# Mutating a minibinder against the RQC P-site tRNA stabilizing factor

The target is the RQC P-site tRNA stabilizing factor from the Terrabacteria group, or possibly one domain of it. Its binding site spans helices, strands and loops, and mixes charged, polar and hydrophobic side chains.

Target sequence: MRLDRYLKVSRLIKRRSVAKEVADGGSIFVNGRVAKPSTEVKIGDELELKLGRNIIGVKVVLLLDHADVLQAEEMYEILYQESMTERRS

Starting binder: SEAELLLYLAKNDSEEYEKWIDRQFEKVENASFEEAKKLIRKLAEELFIEDEEMRESFFIDIENAKSIEELEEALAIIITLAVIYLMSKANQ

Folding the sequences together gives this model.
């Protein structure tokens, strides 16, 4: 399944055009390698999404052609999430 | 609240959920750059009521955006993390 479609169907990125733009910017990694919108995603792959100041690591658990939000949540497992906000006195 | 509405739609009405998302993007696409920033900031505040650190990370991304396309990217990220956040809390 294409990376950009996977991100849209799994609702990790709500719009496919945004998913393509983020991947083209080099902000998405599949198994540690920078990916393209057309990169094939398989069950067991580990994705890292650099979304602004937030980094989300997910594992691909299920591939669905169509999903509601609950089914979409089942398509991946959250491995980590980091928010890079600095606080200084 | 908008967070309760989003969670309800996500669990119960995928069609209205998608329409709600489309409306948020339409608002941003039809707004001036500064209005779009205000819209997206307000949404982050409504969706992340109990998480000041998440809100602050979004505010930084919004203020650093240089185009409407970057604001739409920020909007997509906020909605994504909100759904993950709200679903996680609902399971506790």
């Amino acid at each position: 399944m294409r990376l950009d479609r996977y991100l849209k169907v799994s609702r990790l990125i709500k719009r496919r055009s945004v998913a393509k733009e983020v991947a083209d910017g080099g902000s998405i990694f599949v198994n540690g390698r920078v990916a393209k919108p057309s990169t094939e995603v398989k069950i067991g792959d580990e994705l890292e999404l650099k979304l602004g100041r937030n980094i989300i690591g997910v594992k691909v658990v299920l591939l669905l052609d169509h999903a509601d939000v609950l089914q979409a949540e089942e398509m991946y497992e959250i491995l980590y999430q980091e928010s890079m906000t600095e606080r200084r006195s | 609240s908008e967070a309760e509405l989003l969670l309800y739609l996500a669990k119960n009405d995928s069609e209205e959920y998608e329409k709600w998302i489309d409306r948020q993007f339409e608002k941003v696409e039809n707004a001036s750059f500064e209005e779009a920033k205000k819209l997206i900031r307000k949404l982050a505040e409504e969706l992340f009521i109990e998480d000041e650190e998440m809100r602050e990370s979004f505010f930084i991304d919004i203020e650093n955006a240089k185009s409407i396309e970057e604001l739409e990217e920020a909007l997509a990220i906020i909605i994504t993390l909100a759904v993950i956040y709200l679903m996680s809390k609902a399971n506790q």

At the start, binder helix 2 lies along target R11, K14, R15 and V69. Helix 4 meets target G52, R53, N54 and R87, while helix 5 crosses a surface that includes target L12, V18, L51, I56 and I78. Each variant is built on the best design so far, the incumbent, and compared with it. All structures and binding outcomes here are computed, not measured, and may be mistaken.

## 1. E18D/E46A/E69A

With E18D/E46A/E69A, predicted affinity increases, and the variant becomes the incumbent. On binder helix 2, the shorter D18 keeps the salt bridge to target R11. Position 46 on helix 3 has no lasting target contact before or after, and A69 on helix 5 gives up a marginal approach to target E21. Removing an acid near E21 may ease repulsion, but none of the mutations is tested alone.

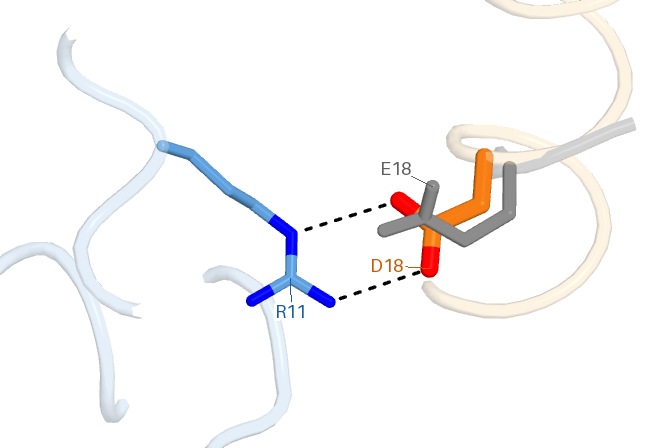
E18D beside target R11, with the old side chain in gray, the new one in orange and the target in blue. In every panel, a dashed line is a polar contact in that particular model; some don't hold up in repeat predictions, and the text doesn't count them.

## 2. S14L/I77P/I84Q

Predicted affinity decreases sharply for S14L/I77P/I84Q, so the incumbent stays. Beforehand, binder S14 on helix 2 sits against target D68 and hydrogen-bonds to the V69 backbone, while I77 and I84 on helix 5 meet target L51 and I78, respectively. The variant cannot be placed reliably on the target. Leucine lacks serine's hydroxyl, proline disrupts helices and glutamine makes a hydrophobic contact polar, so any of them could contribute.

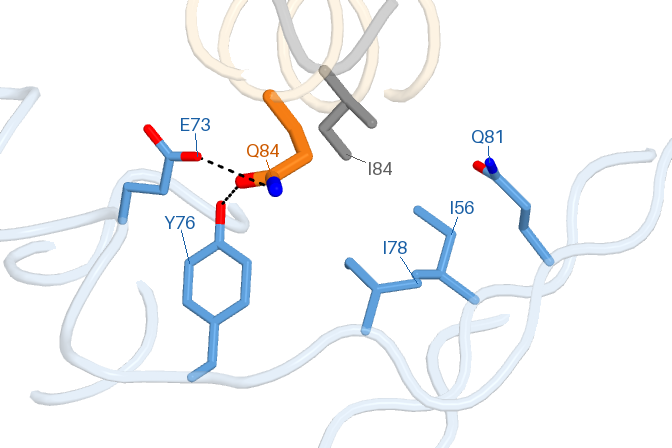
I84Q with target I56, E73, Y76, I78 and Q81.

## 3. A10E/A69S/E72K

A10E/A69S/E72K brings a large decrease in predicted affinity and is discarded. In the incumbent, A10 on helix 1 grazes target V69 and L70, E72 on helix 5 grazes target V18, and A69 has no steady partner. No dependable binding arrangement emerges for the variant. A charged glutamate may fit poorly beside that hydrophobic pair, but such faint contacts do not identify the cause.

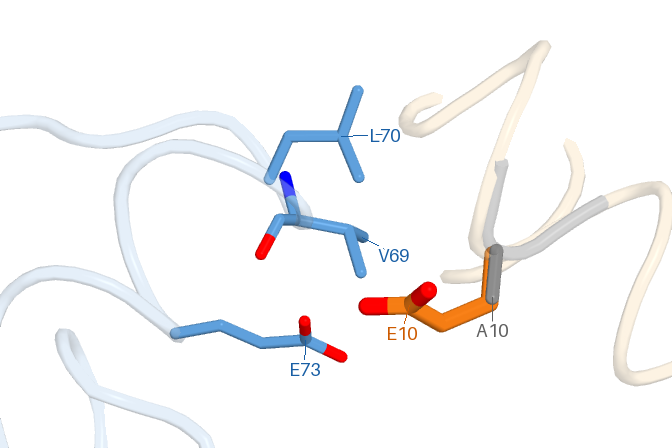
A10E near target V69, L70 and E73, with the variant overlaid on the earlier design's pose.

## 4. I60L/N64E/E72H

Combining I60L/N64E/E72H increases predicted affinity, and all three mutations carry forward. On binder helix 4, L60 keeps the contact with target R53 and adds T85. E64 forms a salt bridge with R53, which the neutral asparagine hardly reached. H72, like the glutamate before it, only brushes target V18.

Helix 2 also adjusts, as binder D22 gains a salt bridge to target K14 and binder Y17 loses its hydrogen bond there. Pairing an acid with R53 is a plausible source of the gain, though this variant cannot separate the effects.

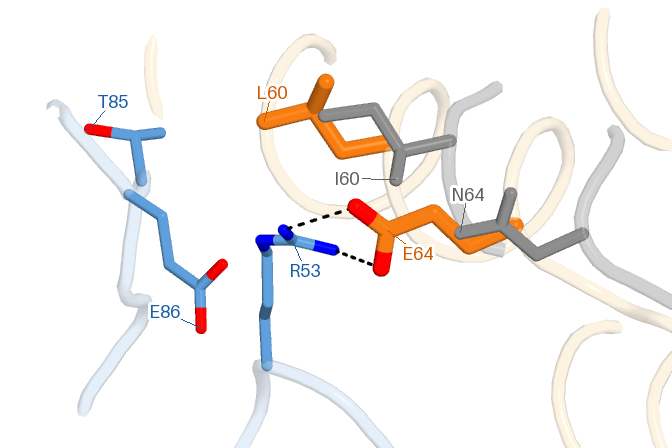
I60L and N64E with target R53, T85 and E86.

## 5. D18T/E53Q/M54F

Predicted affinity decreases with D18T/E53Q/M54F, which is not kept. On binder helix 4, Q53 gains a hydrogen bond to the target S83 backbone and F54 settles against target N54 and Q81, where the old residues made only faint contact. On helix 2, however, T18 loses the salt bridge to target R11 and the contact with K14. Binder S14 also loses its hydrogen bond, and D22 its bridge to K14. These losses may outweigh the gains on helix 4.

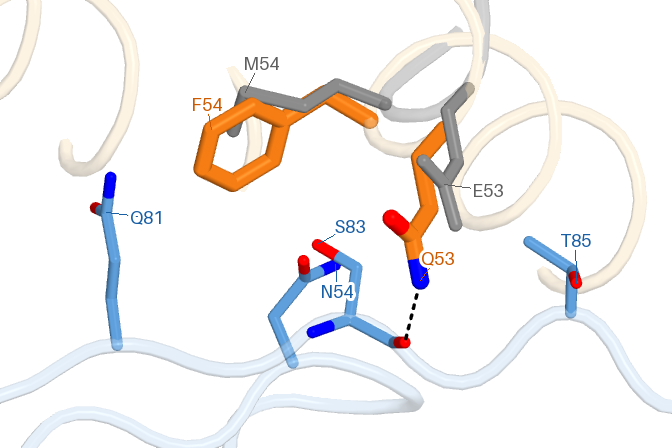
M54F and E53Q with target N54, Q81, S83 and T85.

## 6. I77M

The single mutation I77M increases predicted affinity greatly and gives a new incumbent. On binder helix 5, isoleucine rests against target L51, whereas methionine meets both L51 and N54. Elsewhere, binder D22 gains a salt bridge to target R15. The flexible, unbranched side chain probably fits this strand surface better than isoleucine while keeping the contact hydrophobic.

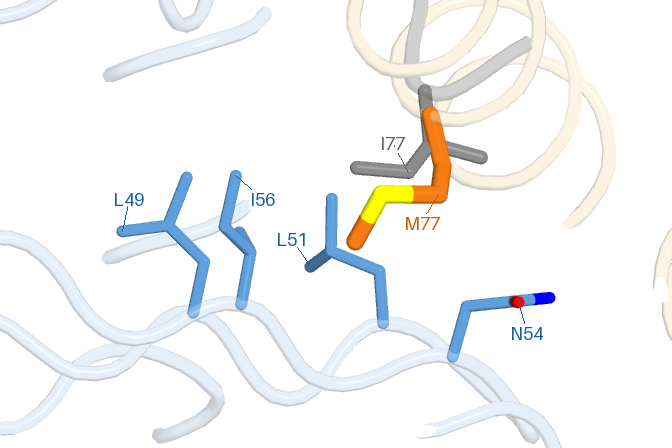
I77M with target L49, L51, N54 and I56.

## 7. S57E

S57E causes a steep decrease in predicted affinity, leaving the incumbent in place. Binder S57 on helix 4 hydrogen-bonds to target N54. The longer glutamate bonds to target S83 and T85 instead, while binder E56 and L60 lose contact with T85. The new hydrogen bonds seem a poor exchange for the link to N54 and the neighboring packing.

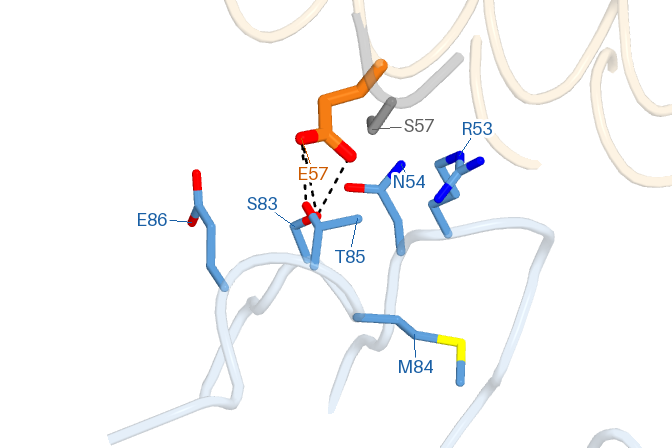
S57E among target R53, N54, S83 and T85.

## 8. L60Y

For L60Y, predicted affinity decreases substantially, and leucine is retained. Binder L60 on helix 4 touches target R53 and T85, but tyrosine keeps only R53. Binder D61 and E64 both lose their salt bridges to R53, and D22 loses its bridge to target R15. The bulky ring may prevent R53 from pairing with the acids around it.

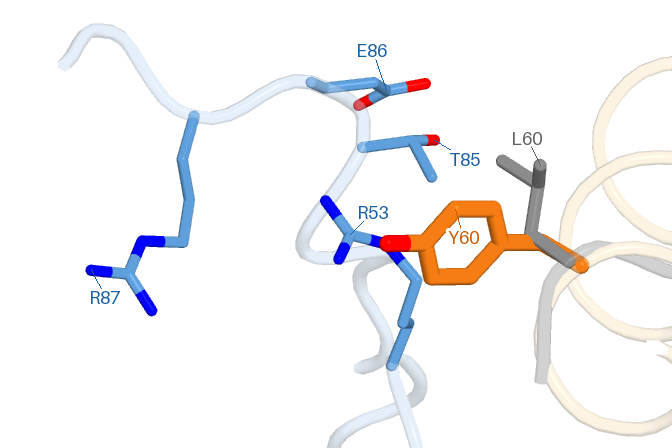
L60Y with target R53, T85, E86 and R87.

## 9. F25Y

Predicted affinity increases with F25Y, which joins the incumbent. Either ring at this position on binder helix 2 lies against target R15 and V18. Tyrosine's hydroxyl may suit the partly polar setting near an arginine, but no new hydrogen bond appears, and the contacts do not explain the gain.

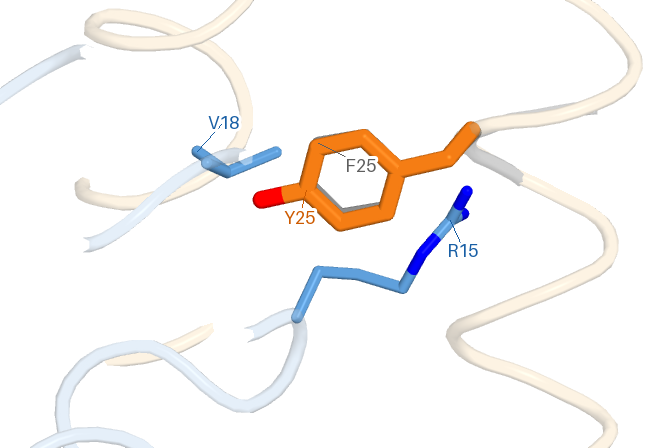
F25Y beside target R15 and V18.

## 10. S57E

Repeated in the design carrying Y25, S57E again decreases predicted affinity sharply and is dropped. As before, the binder trades its hydrogen bond to target N54 for bonds to S83 and T85, and binder E56 loses contact with T85. This time binder F58 also parts from N54. The repeat supports the inference that this spot suits a short polar side chain directed at N54.

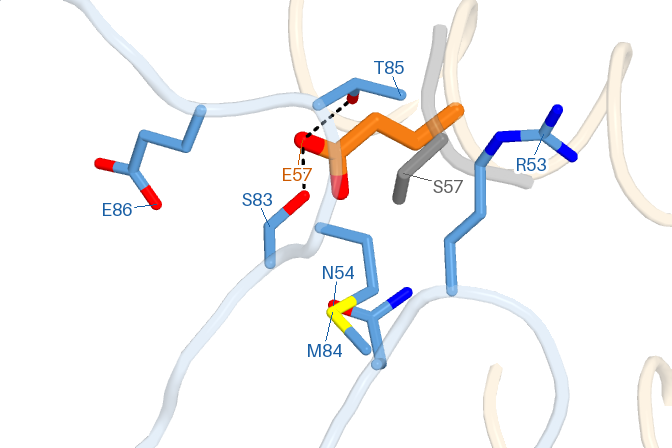
S57E with target R53, N54, S83, M84 and T85.

## 11. I84F

I84F produces a large decrease in predicted affinity, so isoleucine stays. Binder I84 on helix 5 contacts target I78, and phenylalanine extends this to target I56 and Y76. The broader contact does not account for the result. The rigid ring may crowd the surface, a reminder that touching more residues need not mean fitting better.

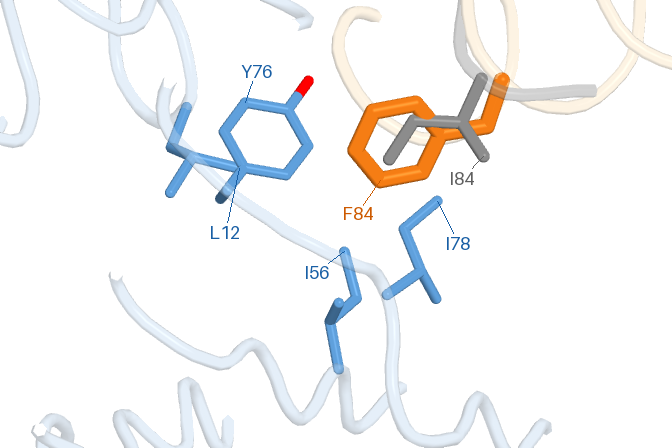
I84F among target L12, I56, Y76 and I78.

## 12. E73D

With the binder mutation E73D, predicted affinity decreases markedly, and the incumbent stands. Binder E73 on helix 5 hydrogen-bonds to target S27 and leans on L51. Aspartate keeps the L51 contact but loses the hydrogen bond, and its charge lies close to target E21. Shortening the side chain by a methylene appears to exchange a favorable polar contact for repulsion between acids.

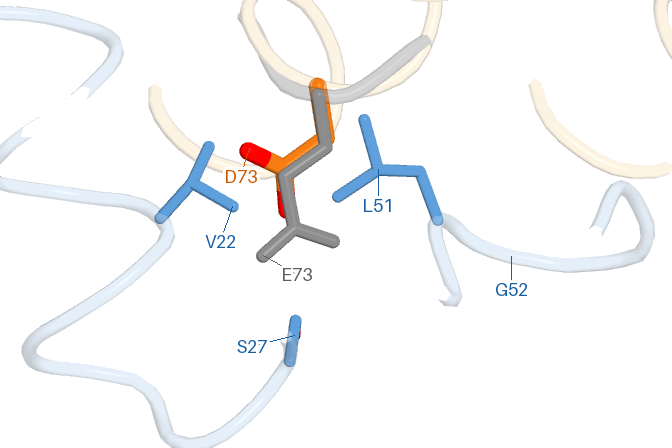
Binder E73D with target V22, S27, L51 and G52.

## 13. M77V

M77V leaves predicted affinity essentially unchanged, and methionine is kept. Binder M77 now contacts target L51, N54 and I56, and valine retains L51 and N54. A long, unbranched side chain therefore seems unnecessary in this background. Valine and methionine share the N54 contact that the original isoleucine lacked, which may matter more than reaching I56.

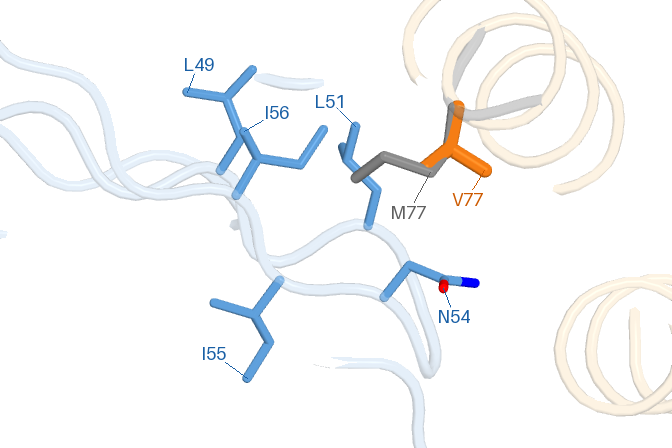
M77V with target L49, L51, N54, I55 and I56.

## 14. S57E/F58H/M77A

Predicted affinity decreases steeply for S57E/F58H/M77A, and none of these mutations is adopted. Each loosens the binder's contact with target N54. E57 turns to target R53, S83 and T85, H58 only skims N54 where phenylalanine lay against it, and A77 retains only target L51. S57E alone already carries a large predicted penalty, so the cost of the other two is unknown.

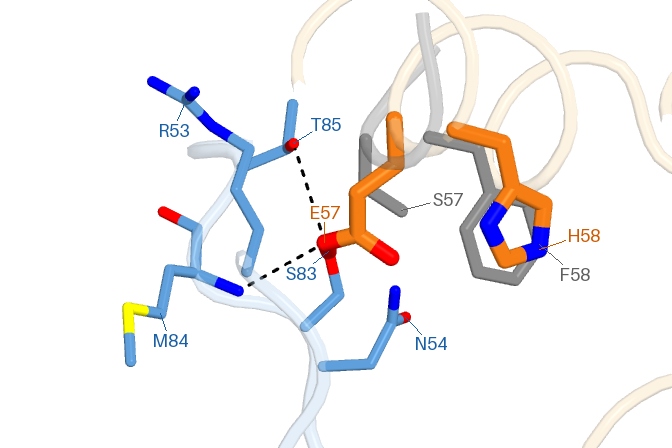
S57E and F58H with target R53, N54, S83 and T85.

## 15. E64W

E64W decreases predicted affinity by a wide margin and is set aside. Binder E64 on helix 4 forms a salt bridge with target R53, whereas tryptophan makes only glancing contact. Binder E56 and L60 also lose touch with target T85. Aromatic rings can stack against arginine, but here the ring appears to be no substitute for a negative charge.

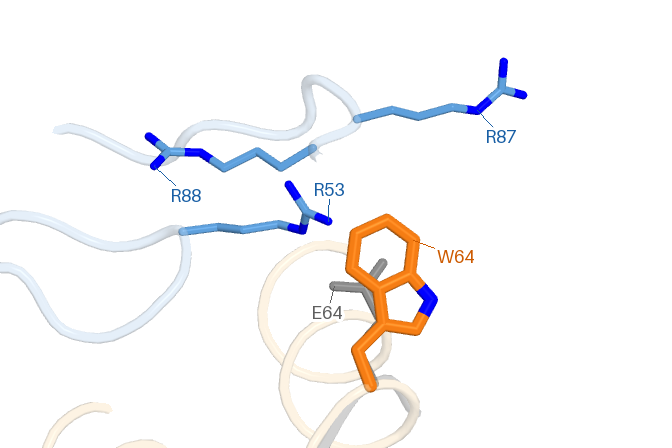
E64W near target R53, R87 and R88.

## 16. A10V/E52K/D61S

The combination A10V/E52K/D61S decreases predicted affinity, so the incumbent remains. Binder V10 sits more firmly against target V69 than alanine did, and position 52 on helix 4 has no regular target contact either way. S61 keeps the hydrogen bond to the target R53 backbone, but loses aspartate's salt bridge to R53 and its packing with target G52 and R53. The bridge from binder E63 to target R87 also disappears. Weaker charge pairing is a likely cause, although D61S is not isolated.

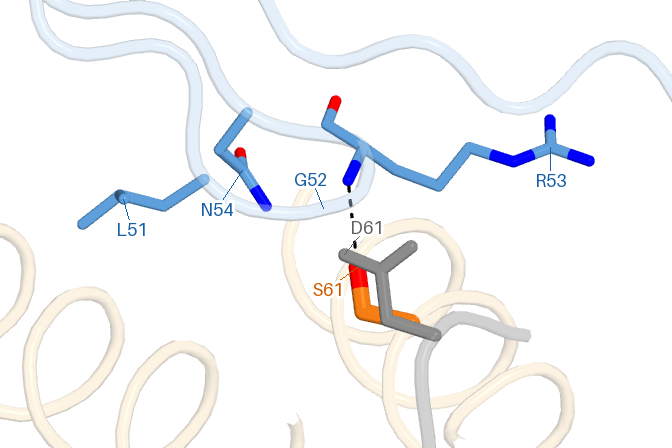
D61S with target L51, G52, R53 and N54.

## 17. E64N

A large decrease in predicted affinity follows E64N, and glutamate stays. Restoring the starting asparagine reduces the salt bridge with target R53 to a faint contact. Binder E56, F58 and L60 also lose contacts with target T85, N54 and R87, respectively. Both a small and a large neutral residue fare poorly here, which points to charge and suggests that N64E contributed to the gain in variant 4.

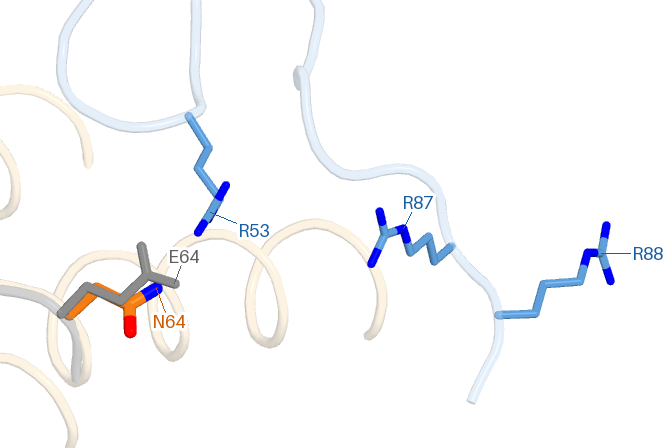
E64N near target R53, R87 and R88.

## 18. M87F

Predicted affinity decreases with M87F, which is not carried forward. Binder M87 on helix 5 lies against target E73. Phenylalanine keeps that contact and adds target V69 and L70, while binder Y17 loses contact with target R11. The ring may disturb the seating of helix 2, but the contacts leave the cause uncertain.

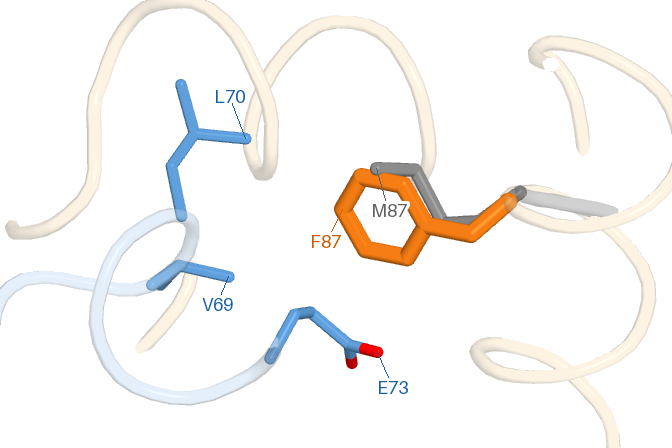
M87F beside target V69, L70 and E73.

## The resulting design and what the target wants

The best design overall is variant 9, which carries E18D/F25Y/E46A/I60L/N64E/E69A/E72H/I77M. Its predicted affinity is far higher than that of the starting binder, and its interface is modelled with confidence.

Final binder: SEAELLLYLAKNDSEEYDKWIDRQYEKVENASFEEAKKLIRKLAEALFIEDEEMRESFFLDIEEAKSIAELHEALAMIITLAVIYLMSKANQ

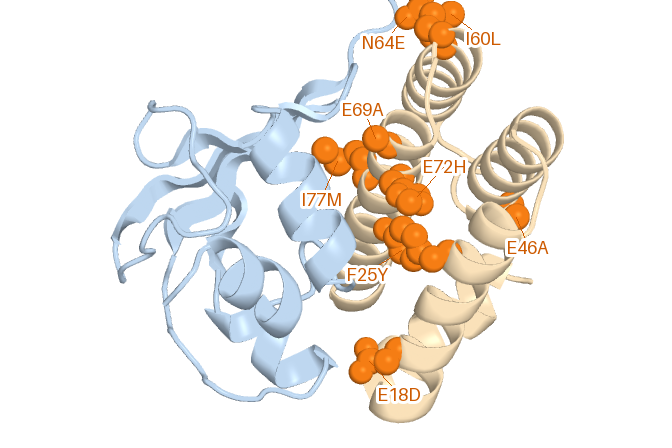
The final complex, with the target in pale blue, the binder in pale orange and side chains that differ from the start as orange spheres.

The predictions favor acids facing the target's basic loops. On binder helix 2, D18 pairs with target R11, D22 with K14 and R15, and E29 with R15, while tyrosine is preferred to phenylalanine at position 25. On helix 4, D61 and E64 pair with target R53, and E63 with R87. The evidence for charge is strongest at position 64. Positions 18 and 61 were changed only in combinations, and the other acids in these pairs are untested.

Nearby, the models favor a small hydrogen-bonding serine at binder position 57 for target N54, and a moderately sized leucine at 60. On helix 5, they favor a glutamate at 73 long enough to reach target S27, and methionine or valine at 77 against target L51 and N54. Nonaromatic hydrophobic residues suit binder positions 84 and 87.

The predictions argue against glutamate at binder position 57, a neutral residue at 64, a shorter acid at 73 and aromatic rings at 60, 84 or 87. Several of these mutations add contacts yet lower predicted affinity, so preserving charge pairs and side-chain fit appears more useful than adding bulk.